Lessons from a minibinder modelled against a tail completion protein

The target was a tail completion protein, or possibly one domain of it, and the binder was a miniprotein of 65 residues.

Target sequence: MKDCGYAIRKAYFDKINANSYELSVYDTIAPDGSEPPFLLISSQTSVENSDKTSYNFDVSIQFDIVYRTFKSGEVGQKSVDEWANDLLEIIGTAPADYPNASPDFKIVTRNMASNQATFDYVEETYIFRRVIIVNHFVTQIL

Starting binder sequence: NPPSDFDFDKLSDYQQRKLRRIIRKIIEDGGMDGLTESERFFLAKFQEEHNLTLEEVMEIVLENQ

Modelled complex:
Amino acid sequence: MKDCGYAIRKAYFDKINANSYELSVYDTIAPDGSEPPFLLISSQTSVENSDKTSYNFDVSIQFDIVYRTFKSGEVGQKSVDEWANDLLEIIGTAPADYPNASPDFKIVTRNMASNQATFDYVEETYIFRRVIIVNHFVTQIL
Amino acid sequence: NPPSDFDFDKLSDYQQRKLRRIIRKIIEDGGMDGLTESERFFLAKFQEEHNLTLEEVMEIVLENQ
Repeated sequence: MKDCGYAIRKAYFDKINANSYELSVYDTIAPDGSEPPFLLISSQTSVENSDKTSYNFDVSIQFDIVYRTFKSGEVGQKSVDEWANDLLEIIGTAPADYPNASPDFKIVTRNMASNQATFDYVEETYIFRRVIIVNHFVTQIL
Repeated sequence: NPPSDFDFDKLSDYQQRKLRRIIRKIIEDGGMDGLTESERFFLAKFQEEHNLTLEEVMEIVLENQ
């Protein structure tokens, strides 16, 4: 049994960067001193149906777009909306758009679980976040 | 690097569509002032990744419409 969460995060990281996605992409946390805007990719994995013939996993991938700005809330929200739409276009919807987790894993199916925008005003700046969660049913290729 | 060897067809569909949209907007507006933050960020990243000037990007896109 291999680590599915890392494999799926790396598959998305590679696909997003291969498309010249305009934001810096980080795995789980941004390095110290990183300035928004950026995209964070994180995961949570559970073993769903690891029986005698296969290892199967539910993998939740979270995409977190973070933007900090002194600009008005309307301008900041528009920028985050555009970055979110660009990300969704890269991720796609069809099975042909699934990121490549070969040779160790195959995404059998996925669905969008949520797409939520939040906004906060901290230390005289606006902080916008867009959190997109995609659930995956994944099988390990033995 | 000169754009003559750049292979536009190797770009993803997303990259091709976004570049065409951005370059058409620059031409129609006569400059970059009308680009959104997303469009400016994308163009800057694309230029850096491929070591291309704006003029070179425009030439590549216009040759491959």

The site on the target had two main parts. One ran from the helical Asn17, Ala18 and Asn19 into a loop of Ser20, Tyr21, Glu22 and Leu23. The other was a helical face bearing Ser79, Glu82, Trp83, Asp86, Glu89 and Ile90, with Pro37 and Tyr67 nearby. The binder met this acid-rich surface with its first two helices and adjoining loops.

All structures, and all verdicts on whether binding rose, fell or held steady, came from computation rather than measurement. Each trial was compared with the parent, meaning the best design up to that point.

Trial 1 made the change K18R in the binder's first helix, where Lys18 formed salt bridges with the target's Glu22 and Asp86. The variant scored far below the parent, and no reliable binding pose emerged. Arginine kept the positive charge, so its larger, flatter tip may have fitted poorly between the acids.

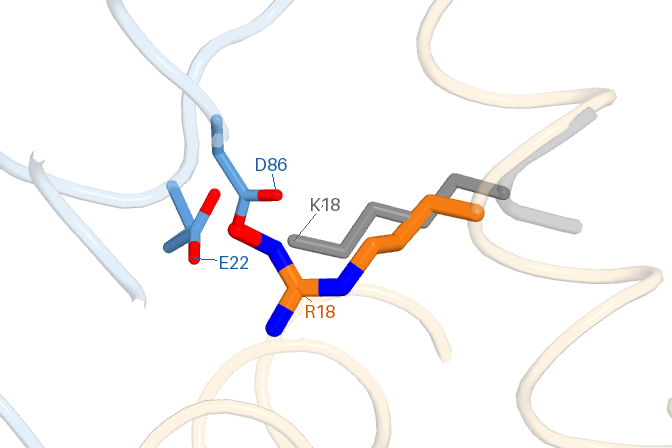
K18R beside the target's Glu22 and Asp86, with the old side chain gray, the new one orange and target residues blue. Each close-up shows one of several predicted models, with close polar atoms joined by dashes; the text goes by what most predictions agree on, which may be fewer bonds.

Trial 2 combined K18Y+E37Q+E49R. Besides the bridging Lys18, this replaced two residues of the second helix. Glu37 hydrogen-bonded to the target's Tyr67 and Ser79, paired with its Lys71 and lay against its Trp83, while Glu49 hydrogen-bonded to its Ser20. The combination scored far below the parent and could not be placed with confidence. Losing charge pairs was a plausible cause, but no single change could be blamed.

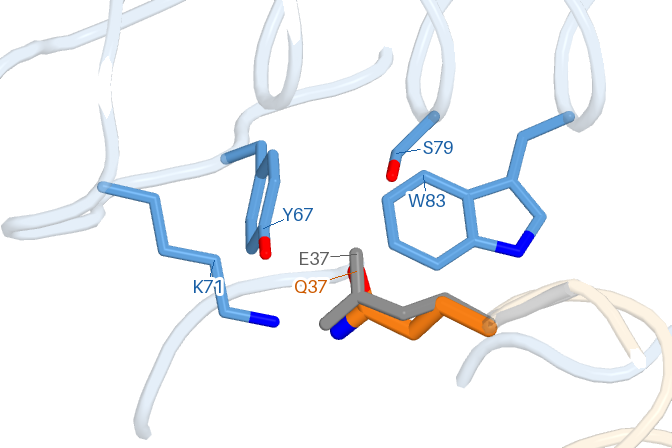
E37Q near the target's Tyr67, Lys71, Ser79 and Trp83, with the variant overlaid on the parent's pose.

Trial 3 introduced F42V in the second helix, where Phe42 rested against the target's Ser20 and Glu22. It scored below the parent, with the binding pose left uncertain. Valine was probably too short to cover the loop as the ring had, and it also suits helices less well.

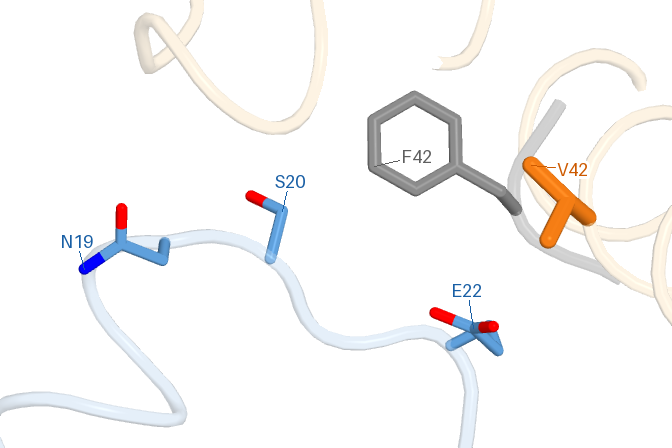
F42V near the target's Asn19, Ser20 and Glu22.

Trial 4 tested K18N+T36I+E49I. Along with Lys18's salt bridges and Glu49's bond to Ser20, this involved the binder's loop residue Thr36, which touched and hydrogen-bonded to the target's Glu82. The variant scored about level with the parent and was not kept. Asn18 hydrogen-bonded to Glu22, Ile36 made no lasting contact, and Ile49 touched the target's Ala18. The binder's Gln15 let go of Ser20 and its Glu37 lost the bond to Tyr67, but its Arg17 and Arg21 gained salt bridges to Asp86 and Glu22 respectively. Those arginines may have stood in for the missing lysine.

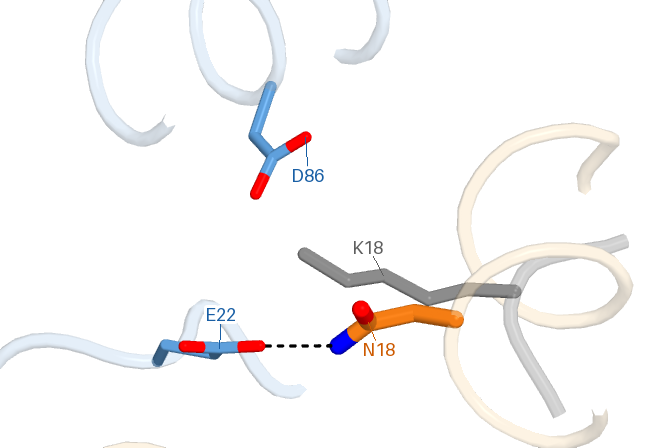
K18N beside the target's Glu22 and Asp86.

Trial 5 made K18M alone, again replacing the lysine between the target's Glu22 and Asp86. The result fell far below the parent, without a dependable pose. Methionine resembles lysine in shape but is uncharged, which suggested that these acids needed a polar partner.

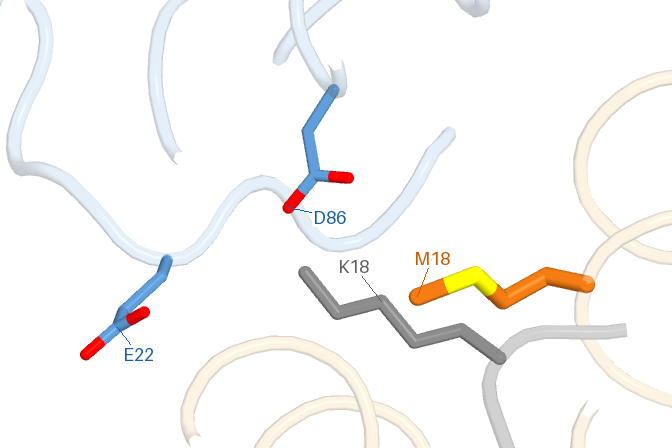
K18M beside the target's Glu22 and Asp86.

Trial 6 changed the binder's Glu49, which hydrogen-bonded to the target's Ser20, with E49Q. This scored above the parent and replaced it. Gln49 kept the bond, nestled against Ser20 and added a hydrogen bond to the backbone of the target's Asn17. Elsewhere the binder's Phe41 reached Leu23, while its Lys45 lost a bond to the Tyr21 backbone. An amide can donate hydrogen bonds where a carboxylate cannot, and shedding negative charge probably suited the acidic site.

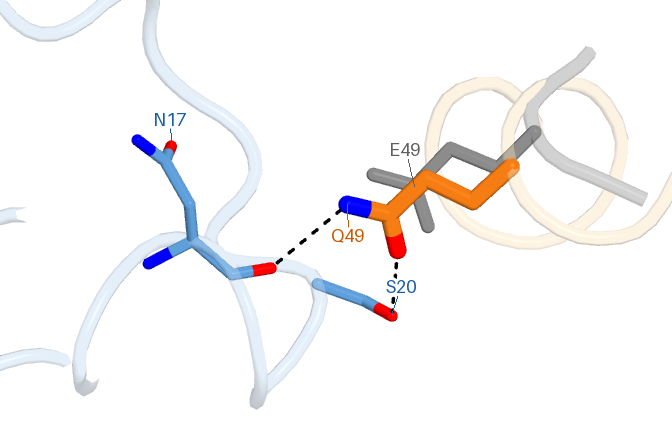
E49Q with the target's Asn17 and Ser20.

Trial 7 applied Y14F in the first helix, where Tyr14 lay against the target's Asp86, Glu89 and Ile90. The variant came out above the parent and was carried forward. Phe14 touched the same residues, the binder's Lys18 drew closer to Asp86, and its Lys45 regained the bond to Tyr21. The hydroxyl had no steady target partner in this parent, so removing it may have avoided burying an unsatisfied polar group.

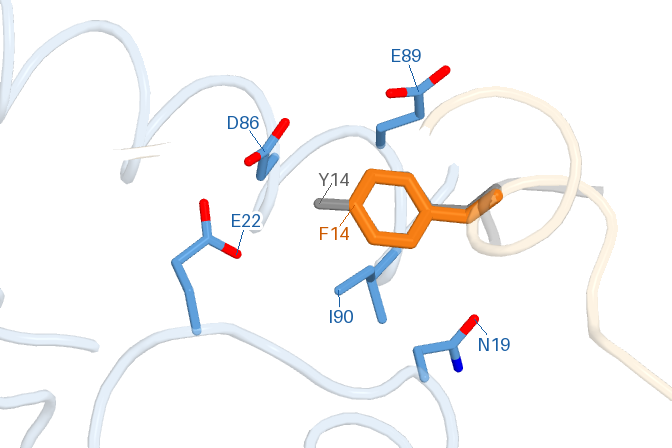
Y14F among the target's Asn19, Glu22, Asp86, Glu89 and Ile90.

Trial 8 was F46A, at a second-helix residue that only grazed the target's Ser20. It scored far below the parent. Ala46 made no stable contact, and the binder's Gln15, Phe41 and Phe42 lost contacts with the Ala18 backbone, Leu23 and Ser20 respectively, although Gln15 moved against Ser20. The ring had probably braced neighboring interface residues from within the binder.

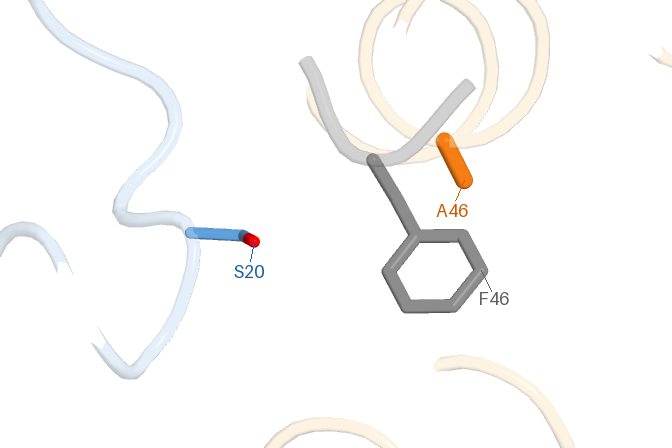
F46A near the target's Ser20.

Trial 9 joined S4A+T36S+F41M. The binder's Ser4 had no regular target contact, Thr36 engaged Glu82, and Phe41 in the second helix lay against Glu22, Leu23, Pro37 and Trp83. Together they scored above the parent, and all three were kept. Ala4 stayed clear of the target, Ser36 retained only the hydrogen bond to Glu82, and Met41 touched just Glu22 and Trp83. Flexible methionine may have fitted more comfortably, but the thinner contacts did not explain the gain, and no change was tested alone.

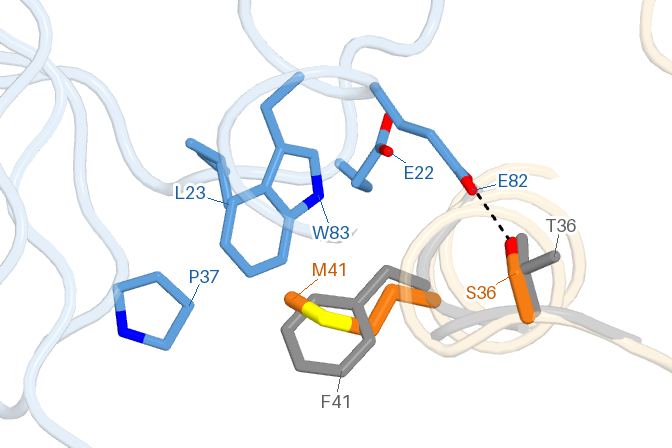
F41M and T36S with the target's Glu22, Leu23, Pro37, Glu82 and Trp83.

Trial 10 paired F14L+R17Y in the first helix. Phe14 covered the target's Asp86, Glu89 and Ile90, and the binder's Arg17 formed a salt bridge with Glu89. The pair landed far below the parent, and its placement was unreliable. Losing the ring, the charge or both could have loosened the hold on the target's helix.

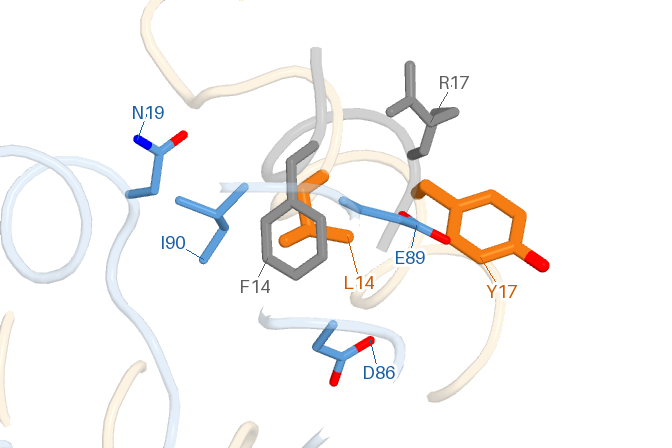
F14L and R17Y near the target's Asn19, Asp86, Glu89 and Ile90.

Trial 11 made E39D at a second-helix position with no persistent target contact. It scored about even with the parent, which was retained. Asp39 also stayed off the target, so shortening this acid probably mattered little.

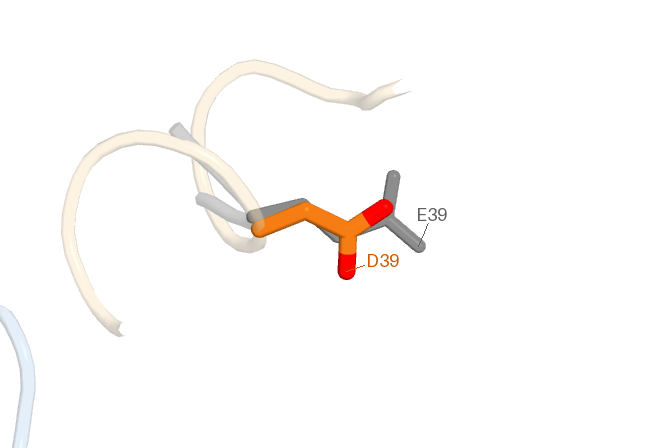
E39D, with no target residue close enough to be drawn.

Trial 12 tried Q15V in the first helix. Gln15 touched the target's Asn19 and hydrogen-bonded to Ser20 and the Ala18 backbone. The variant roughly matched the parent and was set aside. Val15 kept only the contact with Asn19, suggesting that those hydrogen bonds brought little net benefit.

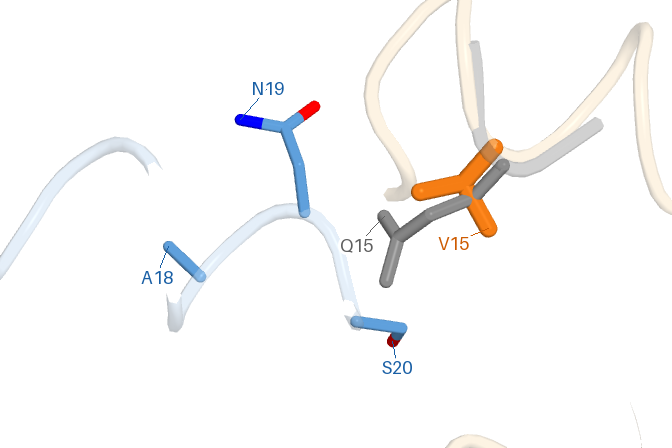
Q15V beside the target's Ala18, Asn19 and Ser20.

Trial 13 combined F14Y+A44K. Phe14 sat against the target's Asp86, Glu89 and Ile90, while Ala44 in the second helix had no consistent contact. This scored below the parent. Tyr14 added a contact with Asn19, Lys44 found no partner, and the binder's Lys18 lost its close packing against Asp86. The reversal of trial 7 pointed to the hydroxyl, though Lys44 could have contributed.

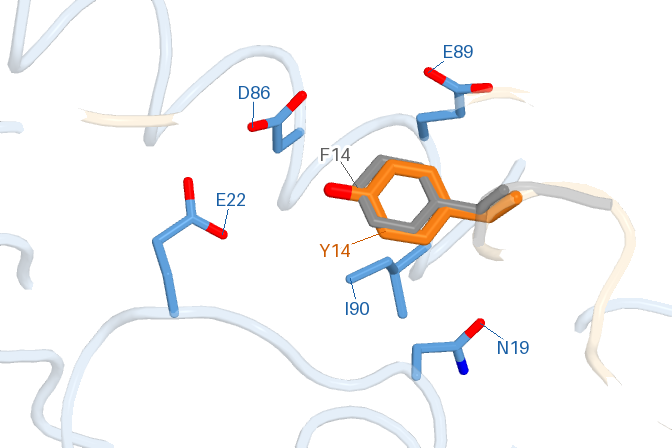
F14Y among the target's Asn19, Glu22, Asp86, Glu89 and Ile90.

Trial 14 made Q15R, replacing the glutamine that engaged the target's Ala18, Asn19 and Ser20. It came in below the parent. Arg15 preserved every interaction and also leaned on Ser20, so the contacts did not account for the decline.

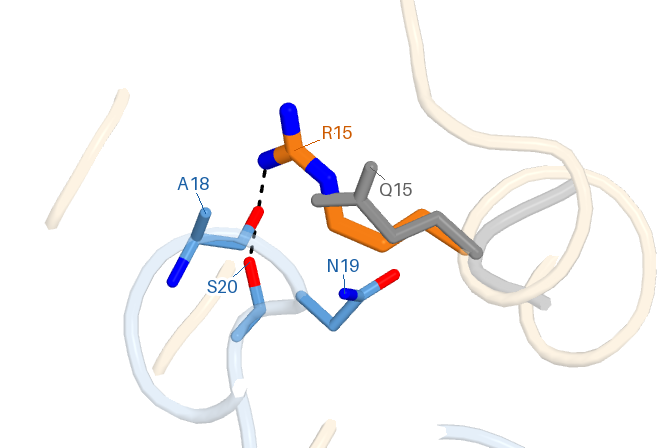
Q15R beside the target's Ala18, Asn19 and Ser20.

Trial 15 introduced M41R, where the binder's Met41 rested against the target's Glu22 and Trp83. The variant scored far below the parent. Arg41 formed a salt bridge with Glu22 and left Trp83, and the binder shifted. Its Arg17 and Arg21 gained contacts with Glu89 and its Ser12 with Asn19, but Lys18 lost Glu22 and Gln15 slipped from Ala18 and Asn19. Arginine apparently competed with Lys18 for the same acid while giving up nonpolar contact.

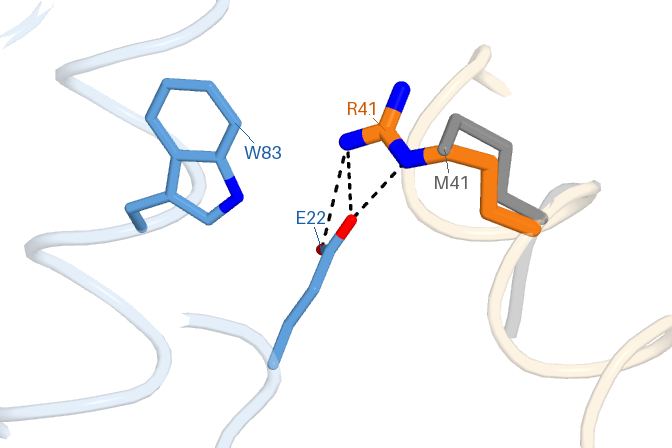
M41R with the target's Glu22 and Trp83, the old binder overlaid on the new pose.

Trial 16 altered the second helix with S38H+M41H+F42D. Ser38 hydrogen-bonded to the target's Glu22 and touched Glu82 and Trp83, Met41 met Glu22 and Trp83, and Phe42 covered Ser20 and Glu22. The set fell far below the parent and yielded no trustworthy pose. Crowding at position 38, lost nonpolar contact and a new acid near Glu22 were all possible causes.

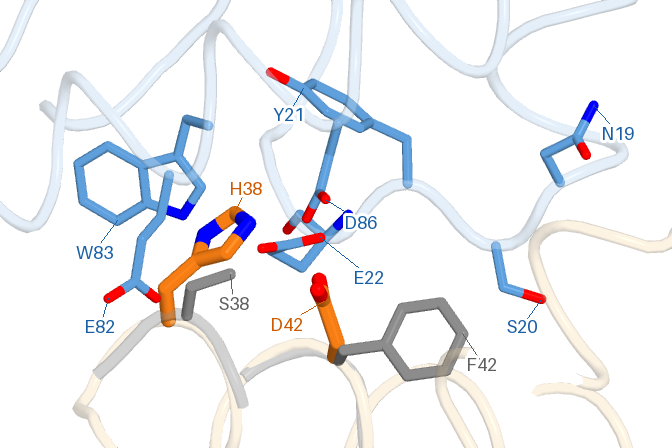
S38H and F42D near the target's Ser20, Glu22, Glu82, Trp83 and Asp86, with the variant overlaid on the parent's pose.

Trial 17 made S12V in the loop before the first helix, where Ser12 hydrogen-bonded to the target's Asn19. It scored far below the parent. Val12 merely touched Asn19. The binder's Gln15 lost its bond to Ala18, and its Lys45 and Gln49 no longer pressed against Ser20, though Gln15 gained contact with Ser20 and Glu37 with Tyr67. The hydroxyl had probably anchored this edge, and may also have capped the helix.

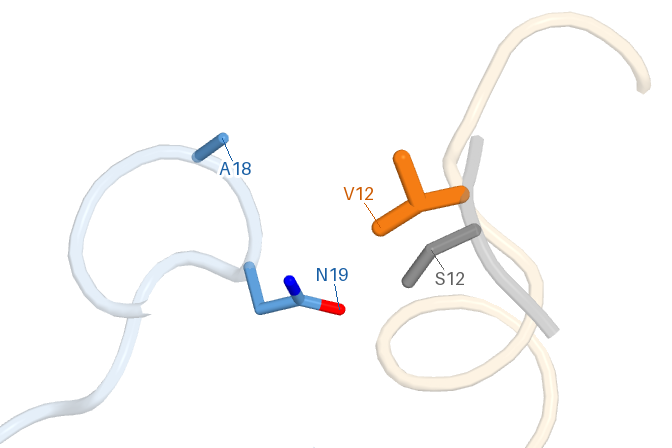
S12V beside the target's Ala18 and Asn19.

Trial 18 tested I22A+A44R, one change in each of the first two helices, at residues with no steady hold on the target. The pair scored above the parent and was kept. Neither new residue engaged the target, and the binder's Phe42 lost contact with Glu22, so the contacts left the gain unexplained. Altered internal packing or added positive charge might have helped.

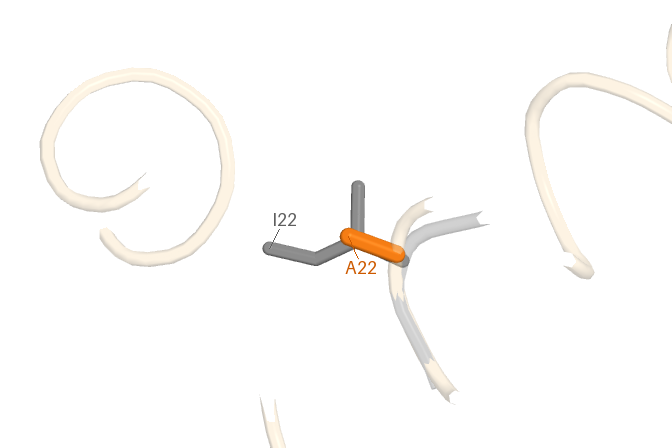
I22A, with no target residue near enough to be shown.

That variant was the best overall. It carried S4A+Y14F+I22A+T36S+F41M+A44R+E49Q and scored far above the starting design, with a confidently predicted interface.

Final binder sequence: NPPADFDFDKLSDFQQRKLRRAIRKIIEDGGMDGLSESERMFLRKFQEQHNLTLEEVMEIVLENQ

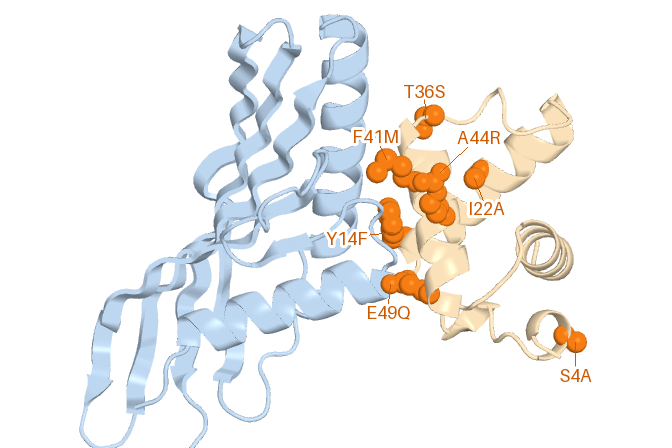
The final complex, with the target pale blue, the binder pale orange and side chains that differ from the start as orange spheres.

For this target, the predictions favored lysine at binder position 18, between the target's Glu22 and Asp86, and phenylalanine at 14 over Asp86, Glu89 and Ile90. They favored nonpolar side chains along the second helix, with methionine at 41 against Trp83 and phenylalanines at 42 and 46 by Ser20. At the edges they preferred serine at 12 for Asn19 and glutamine at 49 for Asn17 and Ser20. The binder's Arg17, Ser36, Glu37 and Ser38 supplied further polar links to the target's helical face, although none was tested alone. Position 15 tolerated valine, and position 39 tolerated aspartate.

The predictions argued against arginine at 15, 18 or 41, methionine at 18, valine at 12, and shrinking the rings at 42 or 46. Although the site was acidic, positive charge was not expected to strengthen binding wherever it was placed, and extra contacts did not reliably mean better predicted binding.